Shaping a minibinder against a bis(5'-nucleosyl)-tetraphosphatase

How can a pair of helices grip a surface rich in arginine, exposed loop backbone and scattered nonpolar side chains? Charged and polar groups need partners to repay the loss of water, while nonpolar patches need a close fit. This was the problem posed by the asymmetrical bis(5'-nucleosyl)-tetraphosphatase from Candidatus Bipolaricaulota and a 68-residue minibinder. All structures and effects below came from comparing computed models, and none was measured.

Target sequence: MPDERASGVILFRTTPAGRHYLIIKNRIGGHWGFPKGRLEPGEDELQAALREVREEVRITRLNLRPEFRERLAYRFVRDREVVNKEVTLFLAATDEEGIAEGSEIMALEWLPLPQALARLTYPEQRTALLRADAFLQALPRAEG

Starting binder: MSEEGKKLKNMVADLVEKLQEEILFDVNEAIDFARDKGMSKETLEFLKNITKEKKEIAQAMIDWLLAQ

The binder's first helix ran from the target's R80, past its G29 loop, to its K25 and W32. The second helix lay against target R75, F76, V77 and V82. Mutations always refer to the binder, and each variant was built on the reference, the best design up to that point.

K54Y/Q59F was predicted to stabilize the complex and became the reference. Binder position 54 had no persistent target contact with either side chain. Q59 had hydrogen-bonded to the backbone of target R75, whereas F59 only grazed that residue, and some binder contacts with the target's I28 to G30 loop also went. The contacts did not explain the gain, and neither mutation could be credited alone.

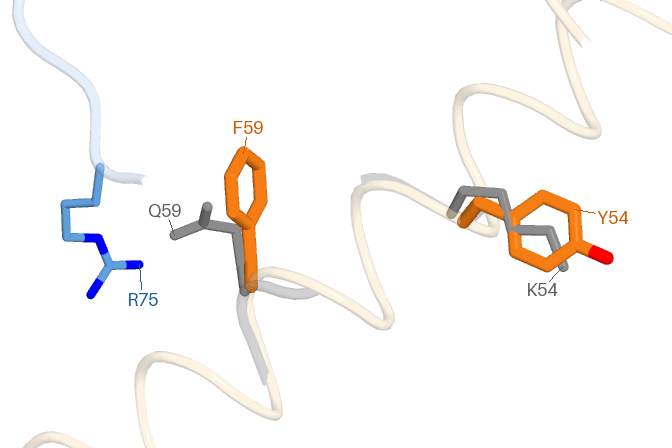
Q59F and K54Y with target R75, showing old side chains in gray, new ones in orange and target residues in blue. Throughout, dashed lines are the polar contacts of just the one model drawn; the text counts only contacts that most of the models share.

The F25L/K55M variant was predicted to bind far less strongly than the reference. Binder F25 had covered target G29, G30 and M106, and binder K55 had rested against target Y122. No reliable placement emerged for the variant. Glycines leave backbone exposed for a flat ring to lie on, which leucine may have done poorly, although K55M could also have contributed.

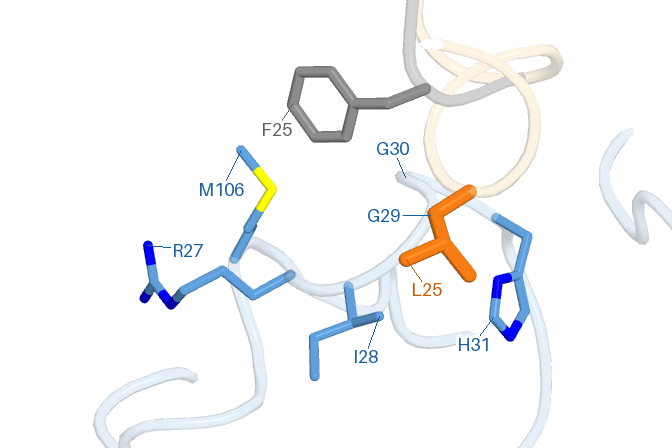
F25L overlaid on the earlier pose, with target R27 to H31 and M106.

F25V/R35E sharply decreased the predicted affinity, and the model could not settle on a binding mode. Replacing binder R35, which lay against target R119, with glutamate should have relieved a like-charge repulsion. Any such benefit was possibly outweighed by valine, a small residue and a poor helix former, taking the place of the ring over target G29, G30 and M106.

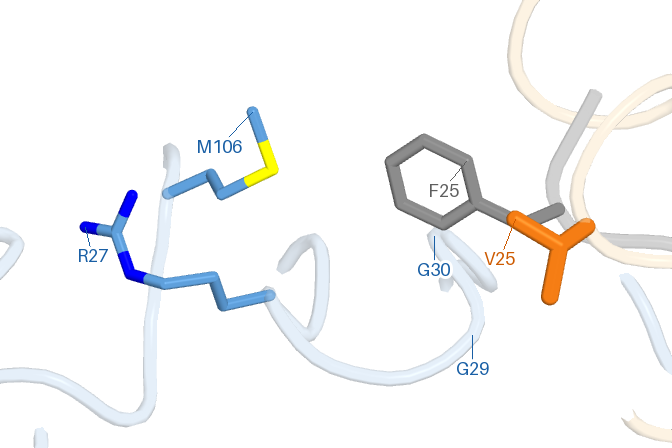
F25V with target R27, G29, G30 and M106.

T51R appeared beneficial to modelled binding and was carried forward. Binder T51 had made no lasting contact, but the longer arginine reached target T121. The gain came despite the nearby positive charge of target R126 and the loss of binder I62's contacts with target F76 and V77, suggesting that the added reach was worth these costs.

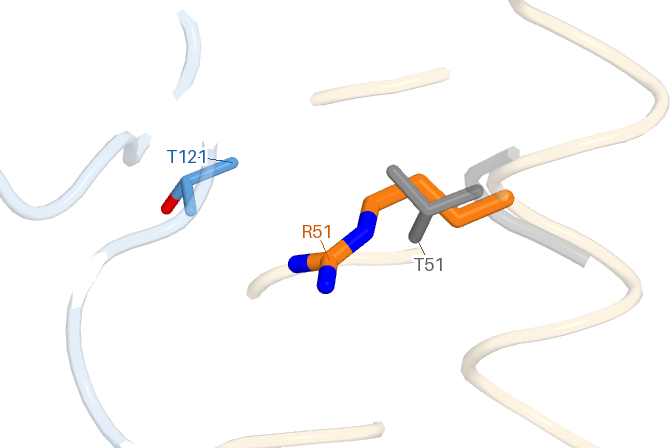
T51R with target T121.

N28H/D32L produced far looser predicted binding than the reference, with no dependable pose. Binder N28 had hydrogen-bonded to the backbone of target G29, while binder D32 had formed a salt bridge with target K25 and a hydrogen bond with target W32. Leucine can make neither interaction and histidine is bulkier than asparagine, so either may have upset this polar network.

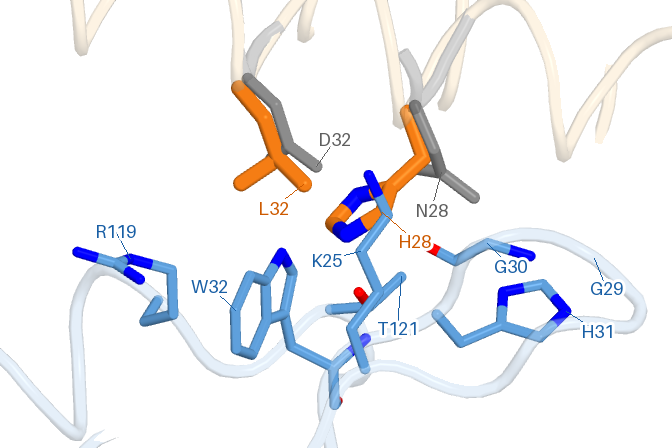
N28H/D32L overlaid on the earlier pose, with target K25, G29 to W32, R119 and T121.

E17A destabilized the modelled complex. Binder E17 had lain along target V77 and R78 and hydrogen-bonded to the backbone of target D79 and R80, whereas alanine kept no regular contact. A carboxylate accepts hydrogen bonds well from loop amides, and this apparently mattered more than sitting near the negative charge of target D79.

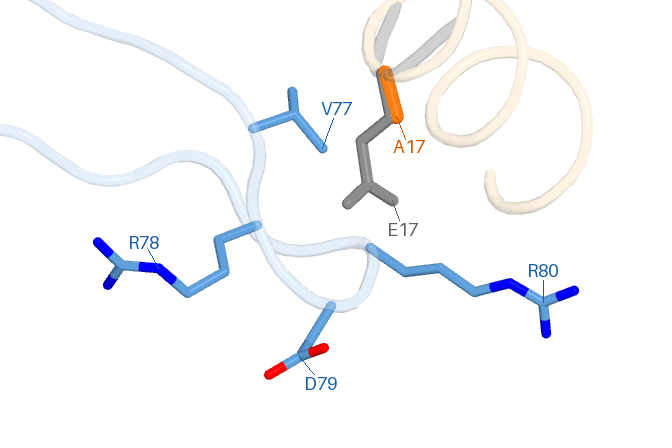
E17A with target V77, R78, D79 and R80.

The L24F/K55F variant was predicted to bind more strongly and became the reference. Binder L24 had only brushed target G29, but F24 lay against target H31. Binder F55 kept the lysine's contact with target Y122 and added H31 and T121. Binder F25 also regained a backbone hydrogen bond to target G29, and binder I62 again met target F76. The rings probably helped by burying surface around the histidine, though their separate shares were unknown.

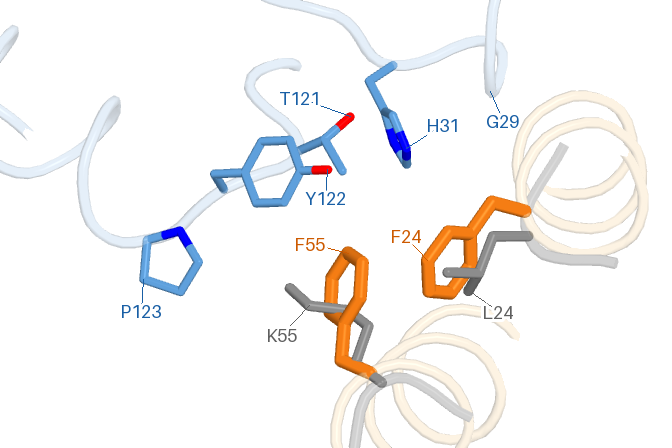
K55F and L24F with target G29, H31, T121, Y122 and P123.

N10D/F24H decreased the predicted affinity. Binder D10 added a salt bridge to the asparagine's existing contact with target R80, but H24 left target H31 and scarcely reached G29. Binder N28 lost its hydrogen bond to target H31, and binder F55 lost touch with it too. An extra ion pair seemingly could not repay the loss of this cluster.

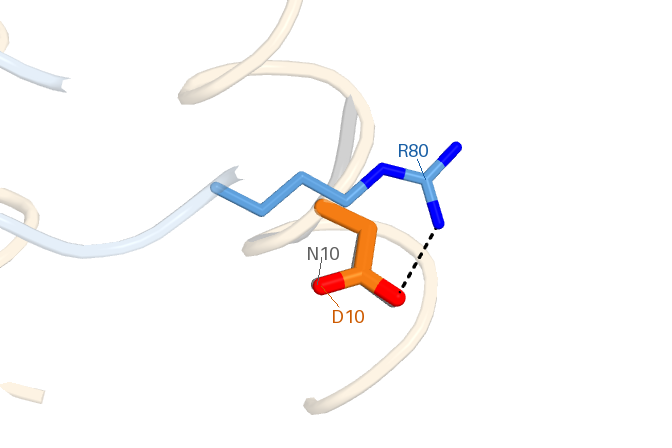
N10D with target R80.

I23P appeared highly detrimental to predicted binding, leaving no credible pose. Binder I23 had made no consistent target contact, so the cause was probably structural. Proline lacks the amide hydrogen that a helix needs, and here it could have bent the helix carrying much of the interface.

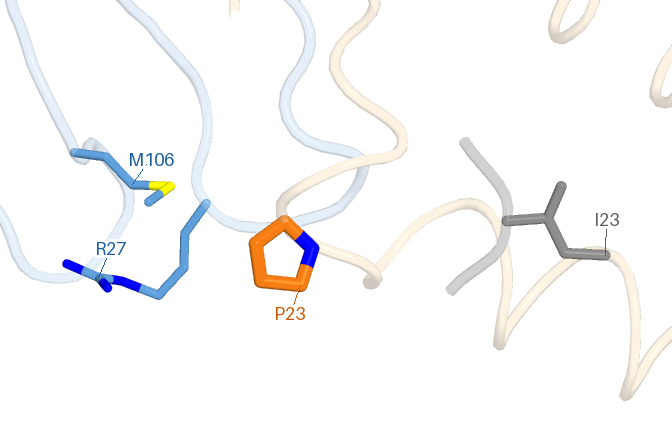
I23P overlaid on the earlier pose, with target R27 and M106.

E17D/L65A produced much looser binding in the model. Binder D17 kept the charge but, one methylene shorter, lost the hydrogen bonds to the target's D79 and R80 backbone and hardly met V77. Binder A65 only skimmed target V82, which leucine had covered, and the binder's contacts with target H31 disappeared. Both shortened side chains plausibly fell short of their partners.

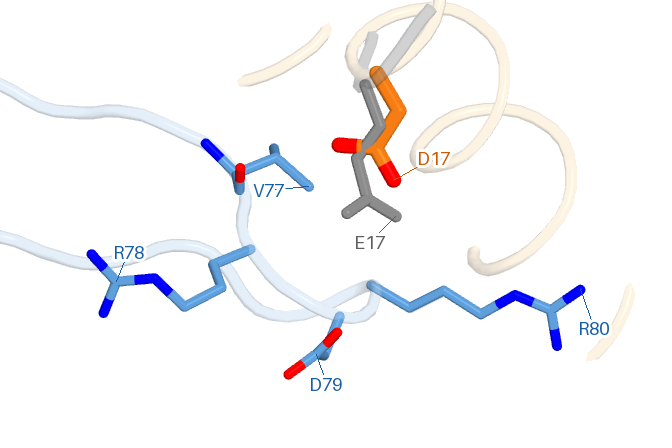
E17D with target V77, R78, D79 and R80.

A13M/F24R was predicted to destabilize the complex greatly. Binder M13 extended alanine's contact with target R80 to V77 and E81, but R24 lay on target G29 instead of H31. Binder F25 lost its hydrogen bond to target G29 and its contact with M106, and binder N28 lost its bond to target H31. Losing F24 again coincided with a disturbed center, although the larger methionine might also have shifted the helix.

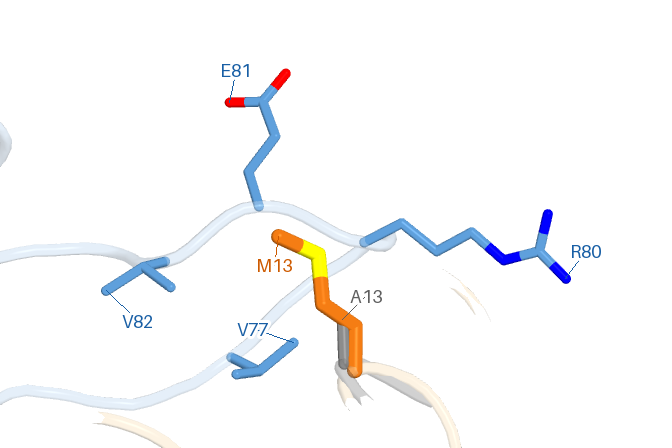
A13M with target V77, R80, E81 and V82, the old binder overlaid on the new pose.

The Q20F/R51S variant was expected to bind far less strongly, and its position on the target was unresolved. Binder Q20 had touched target F76 and hydrogen-bonded to the backbone of V77, a bond that a phenyl ring cannot make. Serine was probably too short to replace binder R51 against target T121. Either loss could have been responsible.

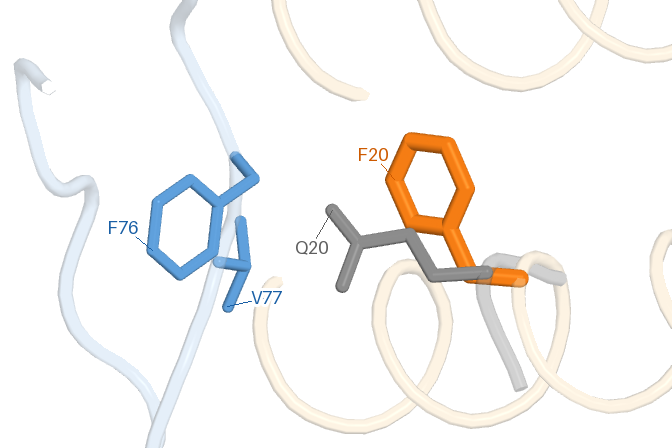
Q20F overlaid on the earlier pose, with target F76 and V77.

N10F/D32F greatly lowered the computed affinity. Binder F10 still lay against target R80, but F32 gave up the aspartate's bonds to target K25 and W32 and met R119 instead. Binder F25 and N28 also lost part of their hold on the target's glycine loop and M106. As with D32L, a nonpolar side chain seemed a poor substitute beside the target's lysine.

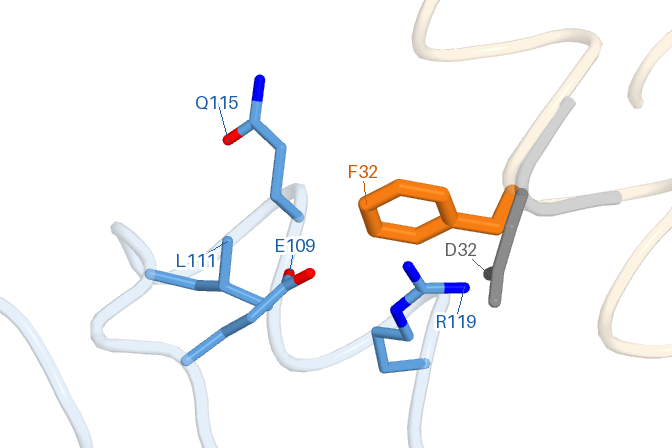
D32F with target E109, L111, Q115 and R119, the old binder overlaid on the new pose.

F25Y/L66Q appeared roughly inconsequential for predicted binding, so the reference stayed. Binder Y25 preserved the phenylalanine's contacts with target G29, G30 and M106, consistent with a preference for an aromatic ring. Binder Q66 still touched target V82 and exchanged leucine's packing against target R75 for a hydrogen bond.

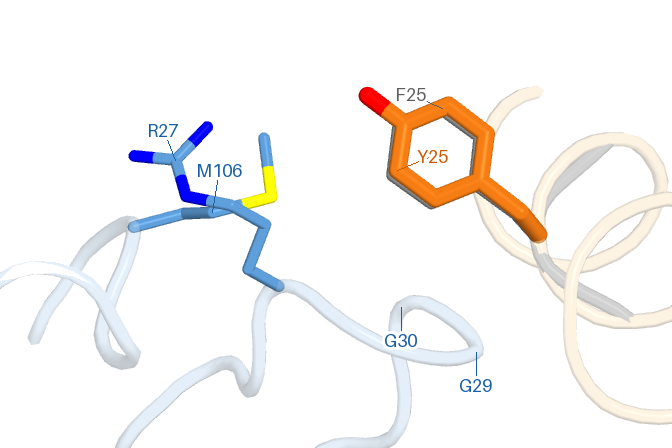
F25Y with target R27, G29, G30 and M106.

E29Q produced about equivalent predicted binding and was not adopted. The salt bridge from binder E29 to target K25 became a hydrogen bond from glutamine. A neutral polar partner of the same length apparently served the lysine well enough.

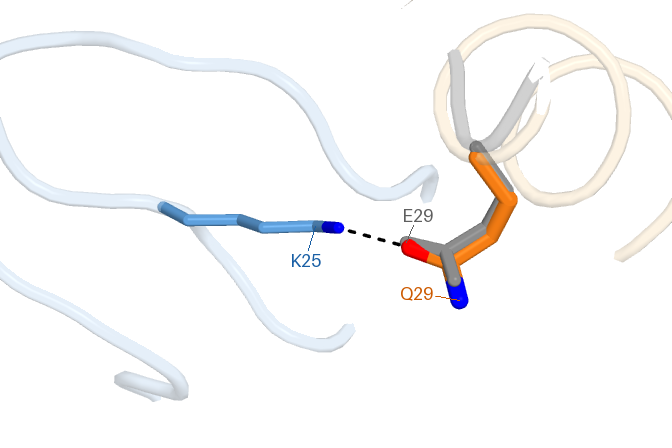
E29Q with target K25.

R51Y/F55H severely destabilized the predicted complex, for which no trustworthy arrangement was found. Binder R51 had reached target T121, and binder F55 had fitted against target H31, T121 and Y122. A stiffer tyrosine and a smaller, more polar histidine may have suited this patch badly, but their effects could not be separated.

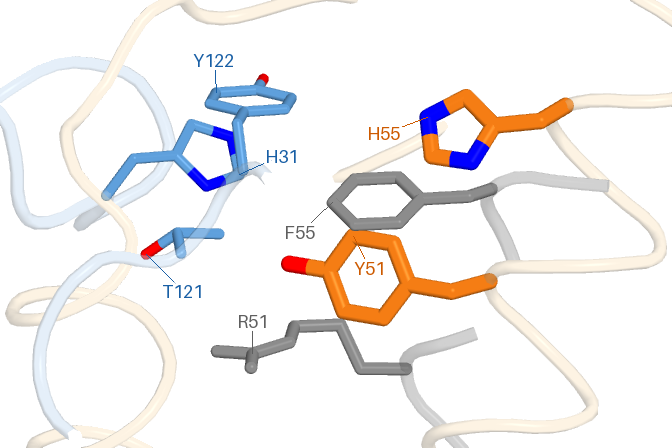
F55H and R51Y overlaid on the earlier pose, with target H31, T121 and Y122.

The E17R/D32E variant bound far less strongly in the prediction. Binder R17 lost all of the glutamate's contacts with the target's V77 to R80 stretch, as might be expected of a hydrogen-bond donor facing backbone amides. Binder E32 kept the salt bridge to target K25 and still touched W32, but no longer hydrogen-bonded to it. Binder K48 also lost a hydrogen bond to the backbone of target A118.

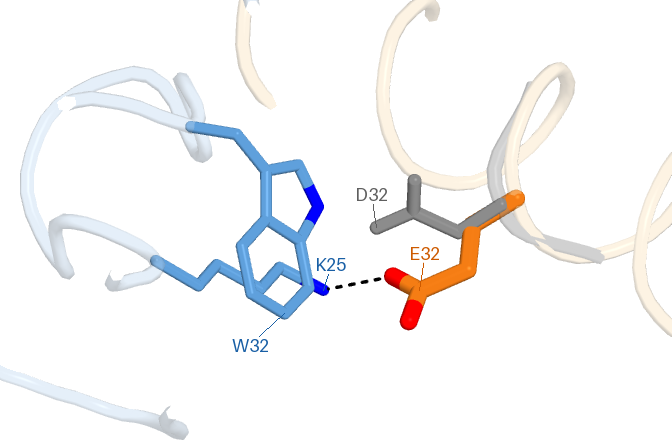
D32E with target K25 and W32.

Q20G/E21Q markedly decreased the predicted affinity. Binder G20 lost the glutamine's contacts with target F76 and V77, and Q21 lost the glutamate's faint touch on target I28 and G29. Several binder contacts with target H31 and M106 went as well. Glycine was the likelier culprit, since it both removed a bonding side chain and tends to loosen helices.

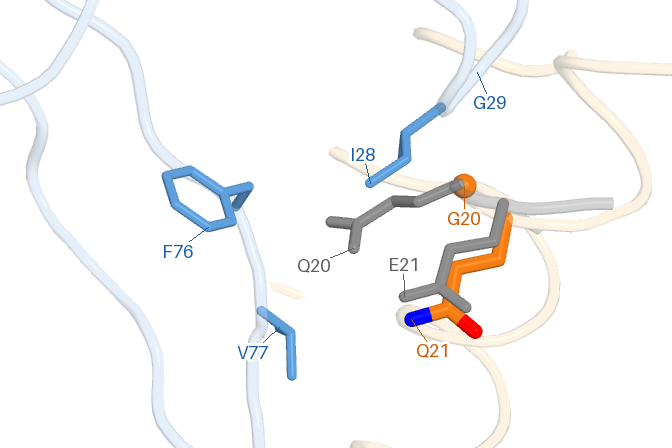
Q20G/E21Q with target I28, G29, F76 and V77.

E29I appeared detrimental to modelled binding. Isoleucine made only glancing contact with target K25, where binder E29 had formed a salt bridge. Binder F24 also left target H31, and binder F25 lost its bond to target G29 and its contact with M106. Taken with E29Q, this suggested that hydrogen bonding mattered more here than charge.

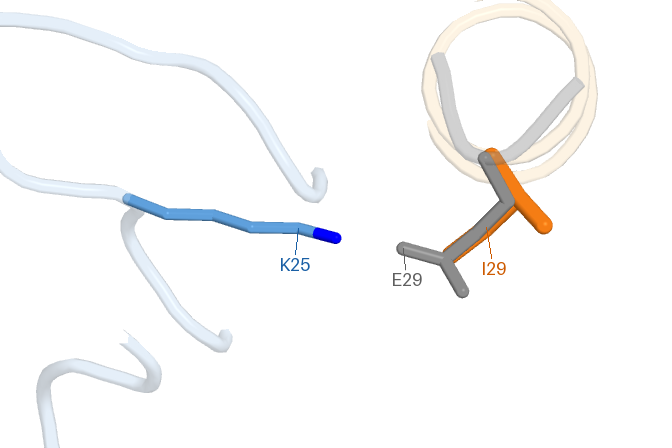
E29I with target K25.

The best design overall carried L24F/T51R/K54Y/K55F/Q59F. It was predicted to bind far better than the starting binder, with a confidently modelled interface.

Final binder: MSEEGKKLKNMVADLVEKLQEEIFFDVNEAIDFARDKGMSKETLEFLKNIRKEYFEIAFAMIDWLLAQ

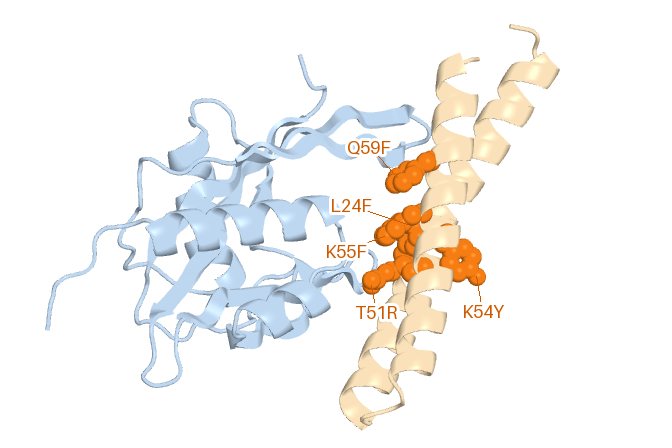
The final complex, with the target in pale blue, the binder in pale orange and side chains that differ from the start as orange spheres.

For this target, the predictions favored an aromatic center flanked by well-matched polar groups. In the center, they favored phenylalanine at binder positions 24 and 55 around target H31, phenylalanine or tyrosine at 25 over the target's glycine loop and M106, and arginine at 51 reaching target T121. On one side, binder E17 and Q20 bonded to the backbone between target V77 and R80, with binder I62 and L65 covering target V82 nearby. On the other, the models favored binder N28 against the target's G29 backbone, D32 bridging target K25 and W32, and glutamate or glutamine at binder position 29.

The predictions argued against shortening or reversing the charge of binder E17, replacing the central phenylalanines with smaller or charged residues, facing target K25 with nonpolar side chains, and putting proline or glycine into the middle of the first helix. The evidence was firmest at binder positions 17, 23, 29 and 51, where mutations were tested alone, and the other preferences rested on paired changes.